# A minibinder for ribosomal protein uS15

The target is small ribosomal subunit protein uS15 from Dictyoglomus thermophilum.

Target sequence: MALTKEEKKQIIEKFRLNENDSGSPEVQIALLTERIKRLTEHLKVHKKDYHSRVGLLKMIGRRRKLLKYLQEKDFERYKKLIQELGLRK

Starting binder: SDDDEGTPGGRRRKYRRKMIQLYLILRMLKRLYKDFAEDKANGGEVDEDDIEIITKILKEFLKQKRELENQ

Modelled complex:
Amino acid sequence: MALTKEEKKQIIEKFRLNENDSGSPEVQIALLTERIKRLTEHLKVHKKDYHSRVGLLKMIGRRRKLLKYLQEKDFERYKKLIQELGLRK
Amino acid sequence: SDDDEGTPGGRRRKYRRKMIQLYLILRMLKRLYKDFAEDKANGGEVDEDDIEIITKILKEFLKQKRELENQ
């Protein structure tokens, strides 16, 4: 399921680096993580939705790139983020 | 026009488009596997849940490819 405007706002507020941040790696990764979770659950029920599978693969790839970028740029921010999102266990 | 799926030419073009789309999707999957494998080889971390997801999707598209090739 797509994120509502309010759900996006709550995620942005939780992960933003400052009041003006709406596009940092943390915000983008957090939004992607929730979208990936929802689409994965959606596809368990709607197994023939092939279009959404392509979207899911694209989001996984994008999140991987952002995580790699954040890890190389700022390892401490990366470690805090993956622990908070439950990634890379 | 020849884009009508009810004609022999239209059915052939529809089949070809399906095969091209399937090939492109399988290419995307192969790149994702390569990327994750490189991450692991370089001492990086990967999300095993993501590997499980792309593996399930790969299996479904390979089945679809075999079914189209057997038509």

Every structure here, and every verdict on whether binding rises, falls or holds, is computed rather than measured.

## Around the target's Leu57, Ile60 and Arg64

The first mutant has glutamate in place of Asp35, a residue on the binder's first helix that lies against target Arg64 and forms a salt bridge with it. Against the target, it shows essentially no change in predicted affinity. Glutamate keeps both interactions, so the extra methylene seems easy to accommodate. The starting design remains the incumbent, the best so far and the basis of the next mutant.

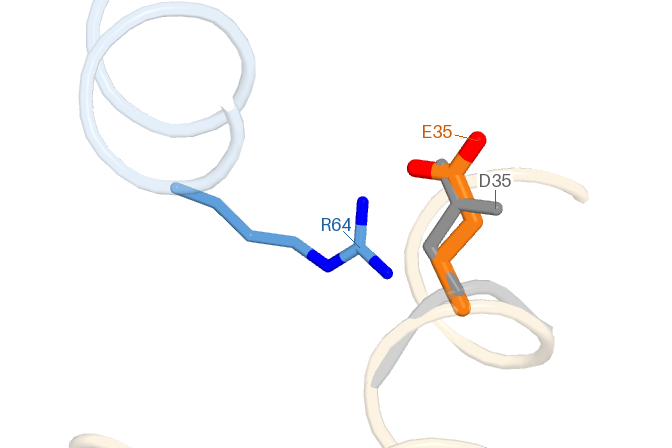
Glutamate in place of binder Asp35 near target Arg64, with the old side chain gray, the new one orange and target residues blue. Each close-up shows one of several predicted models, with close polar atoms joined by dashes; the text goes by what most predictions agree on, which may be fewer bonds.

Next come threonine in place of Leu32, glutamine in place of Glu45 and valine in place of Ile57. Leu32 touches target Leu57, the loop residue Glu45 hydrogen-bonds to target Tyr78 and Arg88, and Ile57, on the second helix, meets target Arg53 and Leu57. Put into the incumbent, these swaps hardly alter predicted binding. All three new residues only graze the target, but binder Gln21 and Ile25 gain contact with target Tyr50, which may compensate.

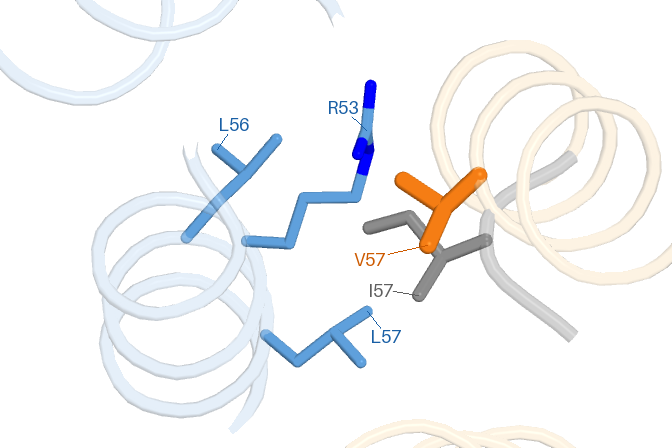
Valine in place of binder Ile57, with target Arg53, Leu56 and Leu57.

Binder Asp50, on the second helix, rests on target Ile60 and pairs with target Arg63. For phenylalanine in place of Asp50, the computation gives far weaker binding. No reliable bound arrangement emerges, so we can only suspect that a rigid ring fits poorly here.

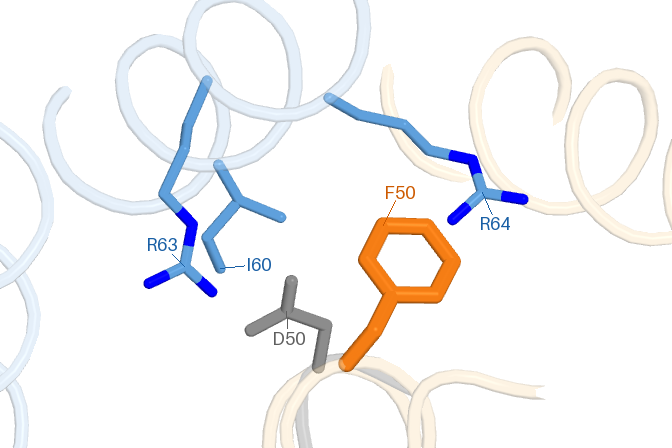
Phenylalanine in place of binder Asp50, with target Ile60, Arg63 and Arg64.

Now take glutamate in place of Leu32, the first-helix residue lying against target Leu57. The model says this weakens the interface. Glu32 forms a salt bridge with target Arg64 but gives up target Leu57, as does binder Ile54. The ion pair probably cannot repay the cost of putting a long, charged side chain in a nonpolar patch.

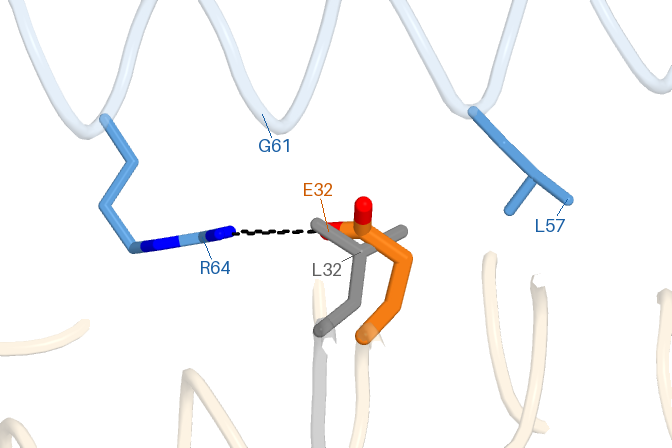
Glutamate in place of binder Leu32, with target Leu57, Gly61 and Arg64.

Ile53, on the binder's second helix, touches target Thr40, Leu56 and Ile60. According to the prediction, threonine in place of Ile53 makes the binder about as good at holding the target as before. Of those three partners, the smaller side chain keeps only Ile60. The contacts do not explain why the losses cost so little.

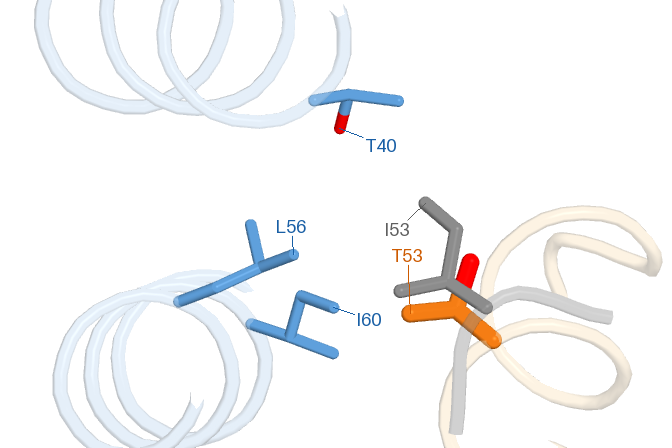
Threonine in place of binder Ile53, with target Thr40, Leu56 and Ile60.

## Along the target's helices, from Glu72 to Tyr50

This mutant combines glutamate in place of Asp35, phenylalanine in place of Gly44 and alanine in place of Glu60. Asp35 pairs with target Arg64, Gly44 in the loop has no stable partner, and Glu60 on the second helix just brushes target Arg53. The result is a slight gain in predicted affinity, and all three swaps enter the incumbent.

Glu35 keeps the salt bridge, Phe44 lies across target Lys68, Gln71 and Glu72, and Ala60 settles against target Arg53. Since Glu35 alone is neutral, the gain plausibly involves the other swaps, but their shares cannot be separated.

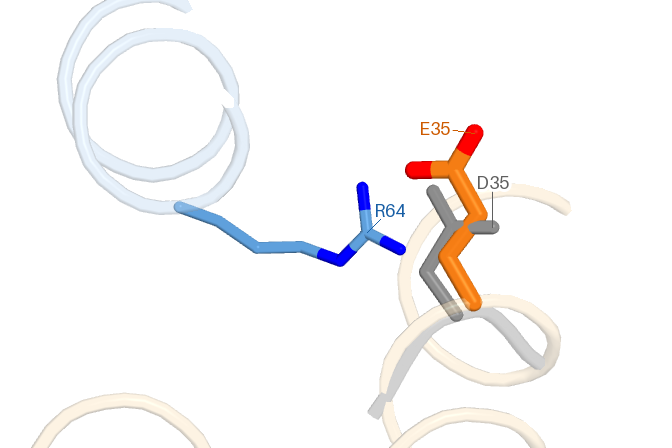
Glutamate in place of binder Asp35, beside target Arg64.

Consider methionine in place of Asp50, which touches target Ile60 and pairs with target Arg63. Introduced into the incumbent, the swap boosts predicted binding and is carried forward. Met50 loses the salt bridge but contacts target Ile36, Ile60 and Arg63. Its flexible chain can probably reach nonpolar surface in a space that does not suit phenylalanine.

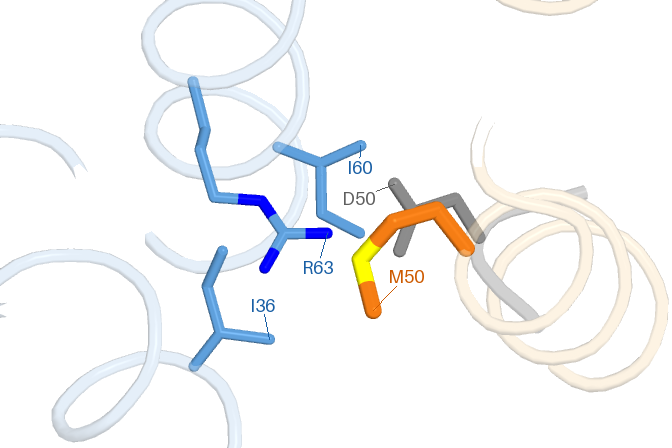
Methionine in place of binder Asp50, with target Ile36, Ile60 and Arg63.

The next pair is methionine in place of Gln21, on the first helix, and aspartate in place of Gln64, on the second. Gln21 has no lasting target contact, while Gln64 hydrogen-bonds to target Arg53. Computed binding is tighter, and this mutant becomes the incumbent.

Met21 meets target Tyr50 and His51. Asp64 forms salt bridges with target Lys48 and Arg53 and a hydrogen bond with target Tyr50, which binder Lys18 and Leu22 now touch too. Both covering the ring and matching the positive charges could help, though neither swap is tested alone.

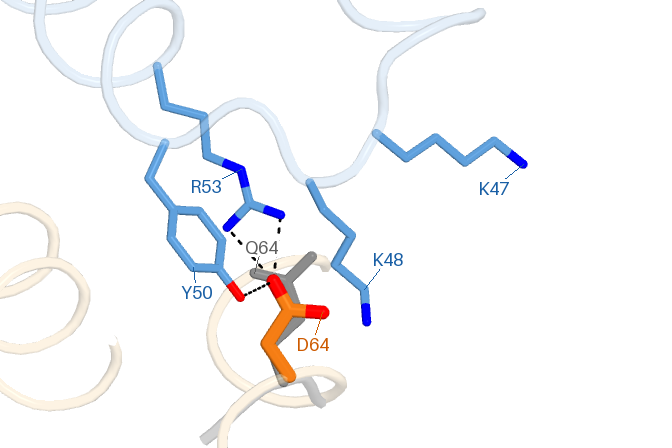
Aspartate in place of binder Gln64, with target Lys47, Lys48, Tyr50 and Arg53.

## The target's Arg63 and its neighbors

Binder Met50 now sits among target Ile36, Ile60 and Arg63. With tryptophan in place of Met50, the model reports a weaker interface. Trp50 only skims target Ile60. As with phenylalanine, the likely trouble is a ring too bulky and stiff for the space.

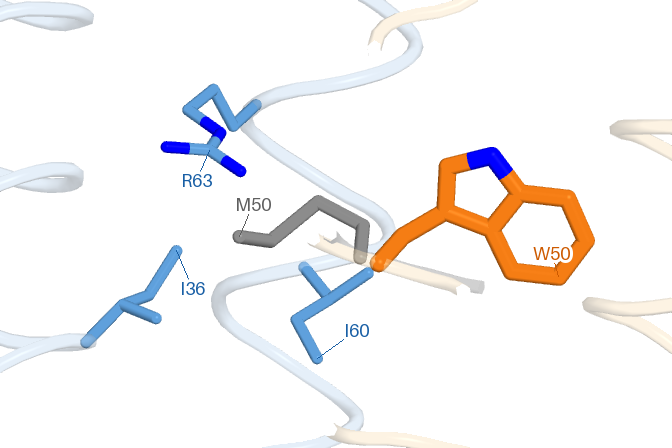
Tryptophan in place of binder Met50, with target Ile36, Ile60 and Arg63.

Three swaps come together here: isoleucine in place of Leu22, tryptophan in place of Asp39 and aspartate in place of Ala60. On the first helix, Leu22 touches target Tyr50 and Asp39 pairs with target Arg64 and Lys68; Ala60 by now only grazes target Arg53. The prediction makes this binder far worse at holding the target, and it cannot be placed with confidence. Losing Asp39's salt bridges is one possible cause, but no single swap can be blamed.

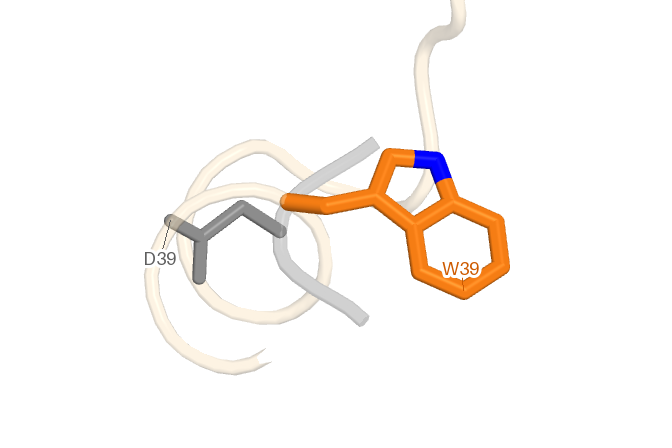
Tryptophan in place of binder Asp39, with the incumbent superimposed on the mutant's pose.

Another mutant has arginine in place of Ile20, glutamate in place of Asp49 and alanine in place of Met50. Ile20 has no regular target partner, Asp49 brushes target Lys89, and Met50 contacts target Ile36, Ile60 and Arg63. Predicted affinity shows no real change, so the incumbent stays.

Arg20 finds no steady partner either, and Glu49 and Ala50 make only glancing contacts. New backbone hydrogen bonds from binder Glu45 and Val46 to target Arg88 may offset the missing methionine.

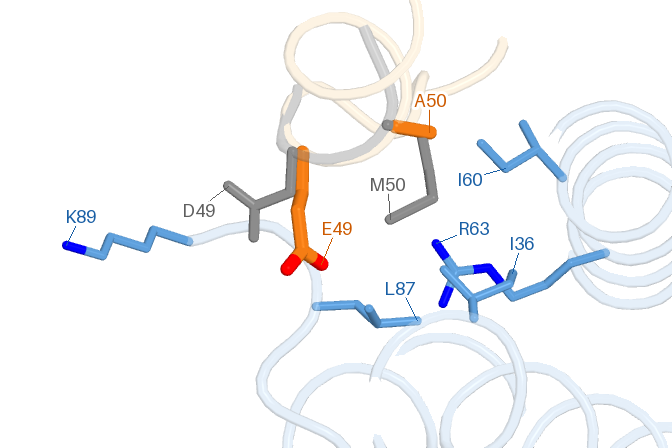
Alanine in place of binder Met50 and glutamate in place of Asp49, with target Ile36, Ile60, Arg63, Leu87 and Lys89.

## The binder's loop and flanking helices

Binder Phe44 lies over target Lys68, Gln71 and Glu72. Swapped into the incumbent, glutamate in place of Phe44 leaves predicted binding much the same. Glu44 forms a salt bridge with target Lys68 but sits near the like charge of target Glu72. Together with new contacts between binder Glu45 and target Arg88, this may roughly balance the loss of the ring.

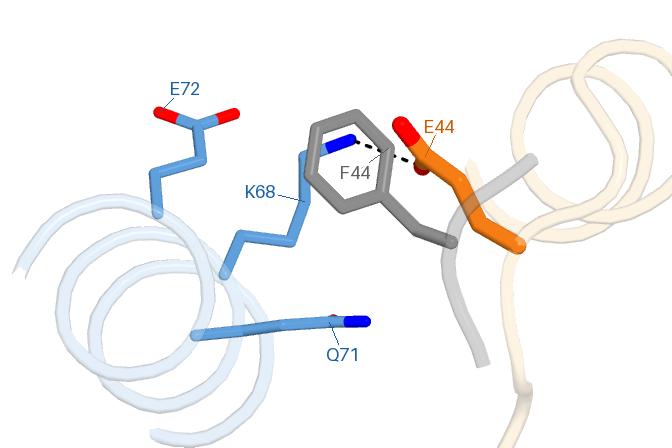
Glutamate in place of binder Phe44, with target Lys68, Gln71 and Glu72.

Return to binder Leu32, which still rests on target Leu57. Methionine in place of Leu32 gives weaker computed binding. Met32 reaches target Ile60 as well as Leu57, while binder Phe36 loses its own contact with that isoleucine. The longer chain may crowd its neighbor, consistent with glutamate also faring poorly here and compact threonine being tolerated in combination.

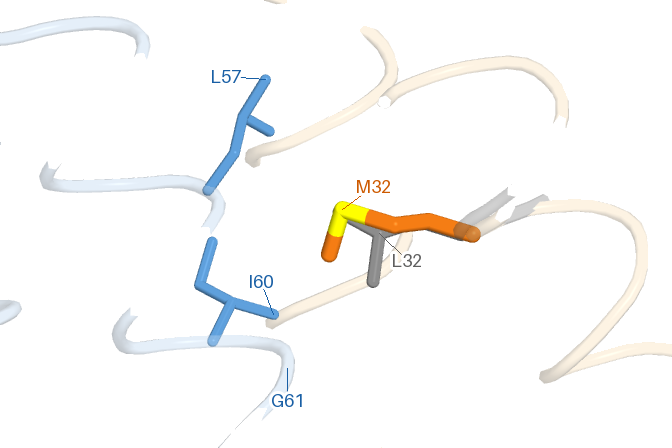
Methionine in place of binder Leu32, with target Leu57, Ile60 and Gly61.

In the loop, binder Glu45 touches and hydrogen-bonds to target Tyr78, and makes a backbone hydrogen bond with target Gln71. The model says leucine in place of Glu45 leaves the interface about as strong. Leu45 lies against target Tyr78 and Ile82, so nonpolar contact apparently substitutes for the hydrogen bonds.

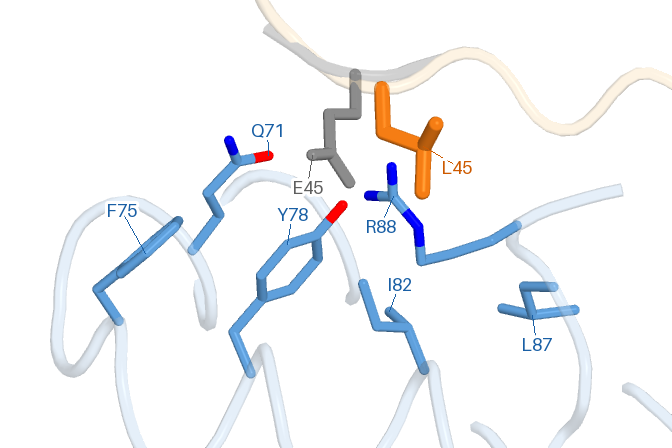
Leucine in place of binder Glu45, with target residues including Gln71, Tyr78 and Ile82.

On the first helix, take tyrosine in place of Met21 with tryptophan in place of Phe36. Met21 touches target Tyr50 and His51, and Phe36 touches target Ile60 and Arg64. According to the prediction, the pair makes the binder worse at holding the target.

Tyr21 keeps methionine's partners, adding contact with target Val54 and a hydrogen bond to target His51, whereas Trp36 has no stable hold on the target. That points to position 36, although the paired swaps cannot prove it.

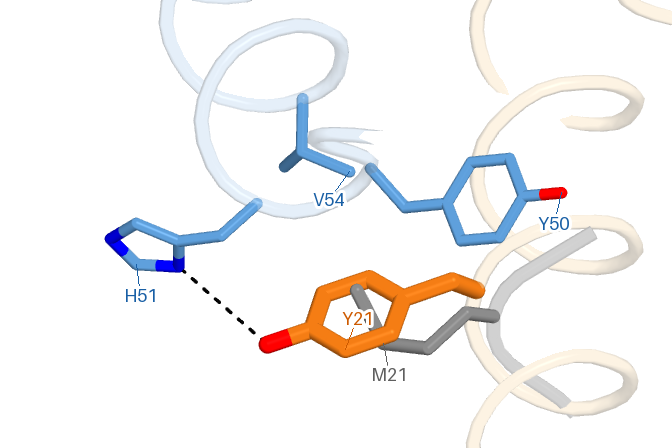
Tyrosine in place of binder Met21, with target Tyr50, His51 and Val54.

Now combine arginine in place of Tyr23, valine in place of Asp47 and aspartate in place of Met50. Tyr23, on the first helix, has no steady target partner; Asp47, in the loop, pairs with target Arg63; and Met50 meets target Ile36, Ile60 and Arg63. The mutant shows no appreciable change in predicted affinity.

Arg23 stays unengaged, Val47 touches target Leu87, and Asp50 keeps target Ile60 while taking over the salt bridge to Arg63. These contacts, and a new salt bridge from binder Glu45 to target Lys89, may make up for the methionine.

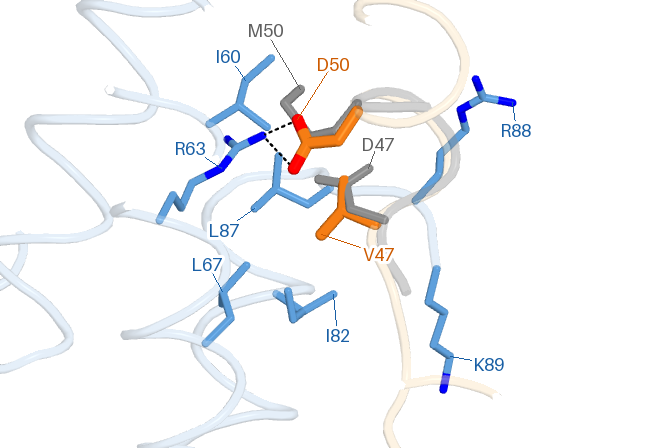
Valine in place of binder Asp47 and aspartate in place of Met50, with target residues including Ile60, Arg63, Leu87 and Lys89.

A related mutant has isoleucine in place of the unengaged Tyr23, again with valine in place of Asp47 and aspartate in place of Met50, both partners of target Arg63. Built into the incumbent, the swaps scarcely alter predicted binding. Val47 and Asp50 behave as before, and Ile23 finds no stable partner, suggesting that position 23 matters little to the interface.

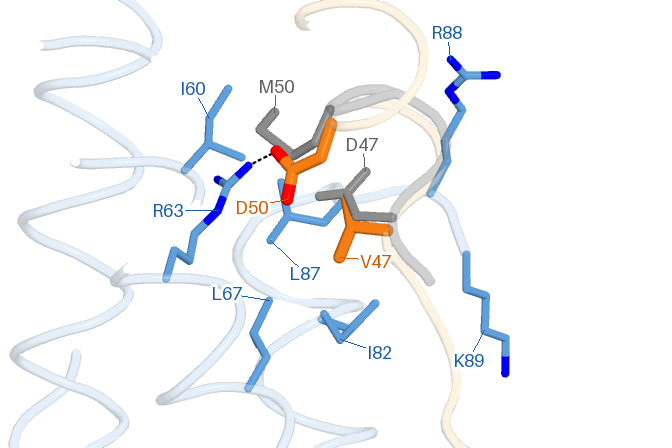
Valine in place of binder Asp47 and aspartate in place of Met50 in the Ile23 mutant, with target residues including Ile60, Arg63 and Leu87.

## The whole interface

The best design carries Met21, Glu35, Phe44, Met50, Ala60 and Asp64, and its predicted binding is far better than that of the start.

Final binder: SDDDEGTPGGRRRKYRRKMIMLYLILRMLKRLYKEFAEDKANGFEVDEDMIEIITKILKAFLKDKRELENQ

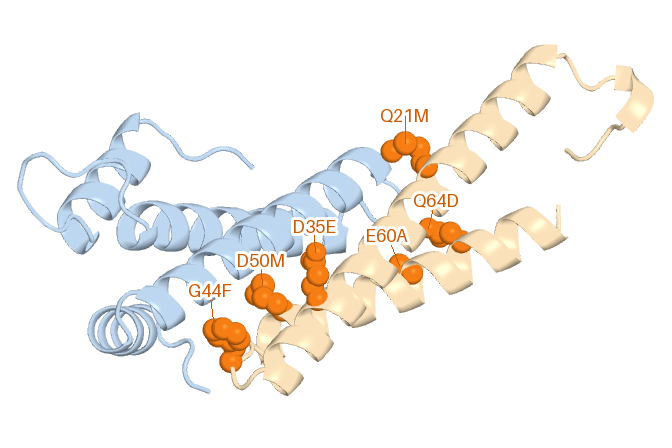
The final complex, with the target pale blue, the binder pale orange and side chains that differ from the start as orange spheres.

The predictions favor a nonpolar center, with binder Ile25, Met28, Leu29, Leu32, Phe36, Ile53, Ile54 and Ile57 covering the target's surface around Val54, Leu57 and Ile60. Flexible methionine suits binder position 50, although alanine and aspartate are tolerated alongside other swaps. Around this center they favor acidic binder residues facing basic target residues: Glu35 or Asp35 at Arg64, Asp39 at Arg64 and Lys68, Asp47 at Arg63, and Asp64 at Lys48 and Arg53, the last together with Met21 against target Tyr50.

The binder's loop is more permissive, accepting a nonpolar or an acidic residue at position 44 or 45. What the predictions discourage is an aromatic ring at binder position 50, a long side chain such as glutamate or methionine at 32 and, less certainly, tryptophan at 36 or 39.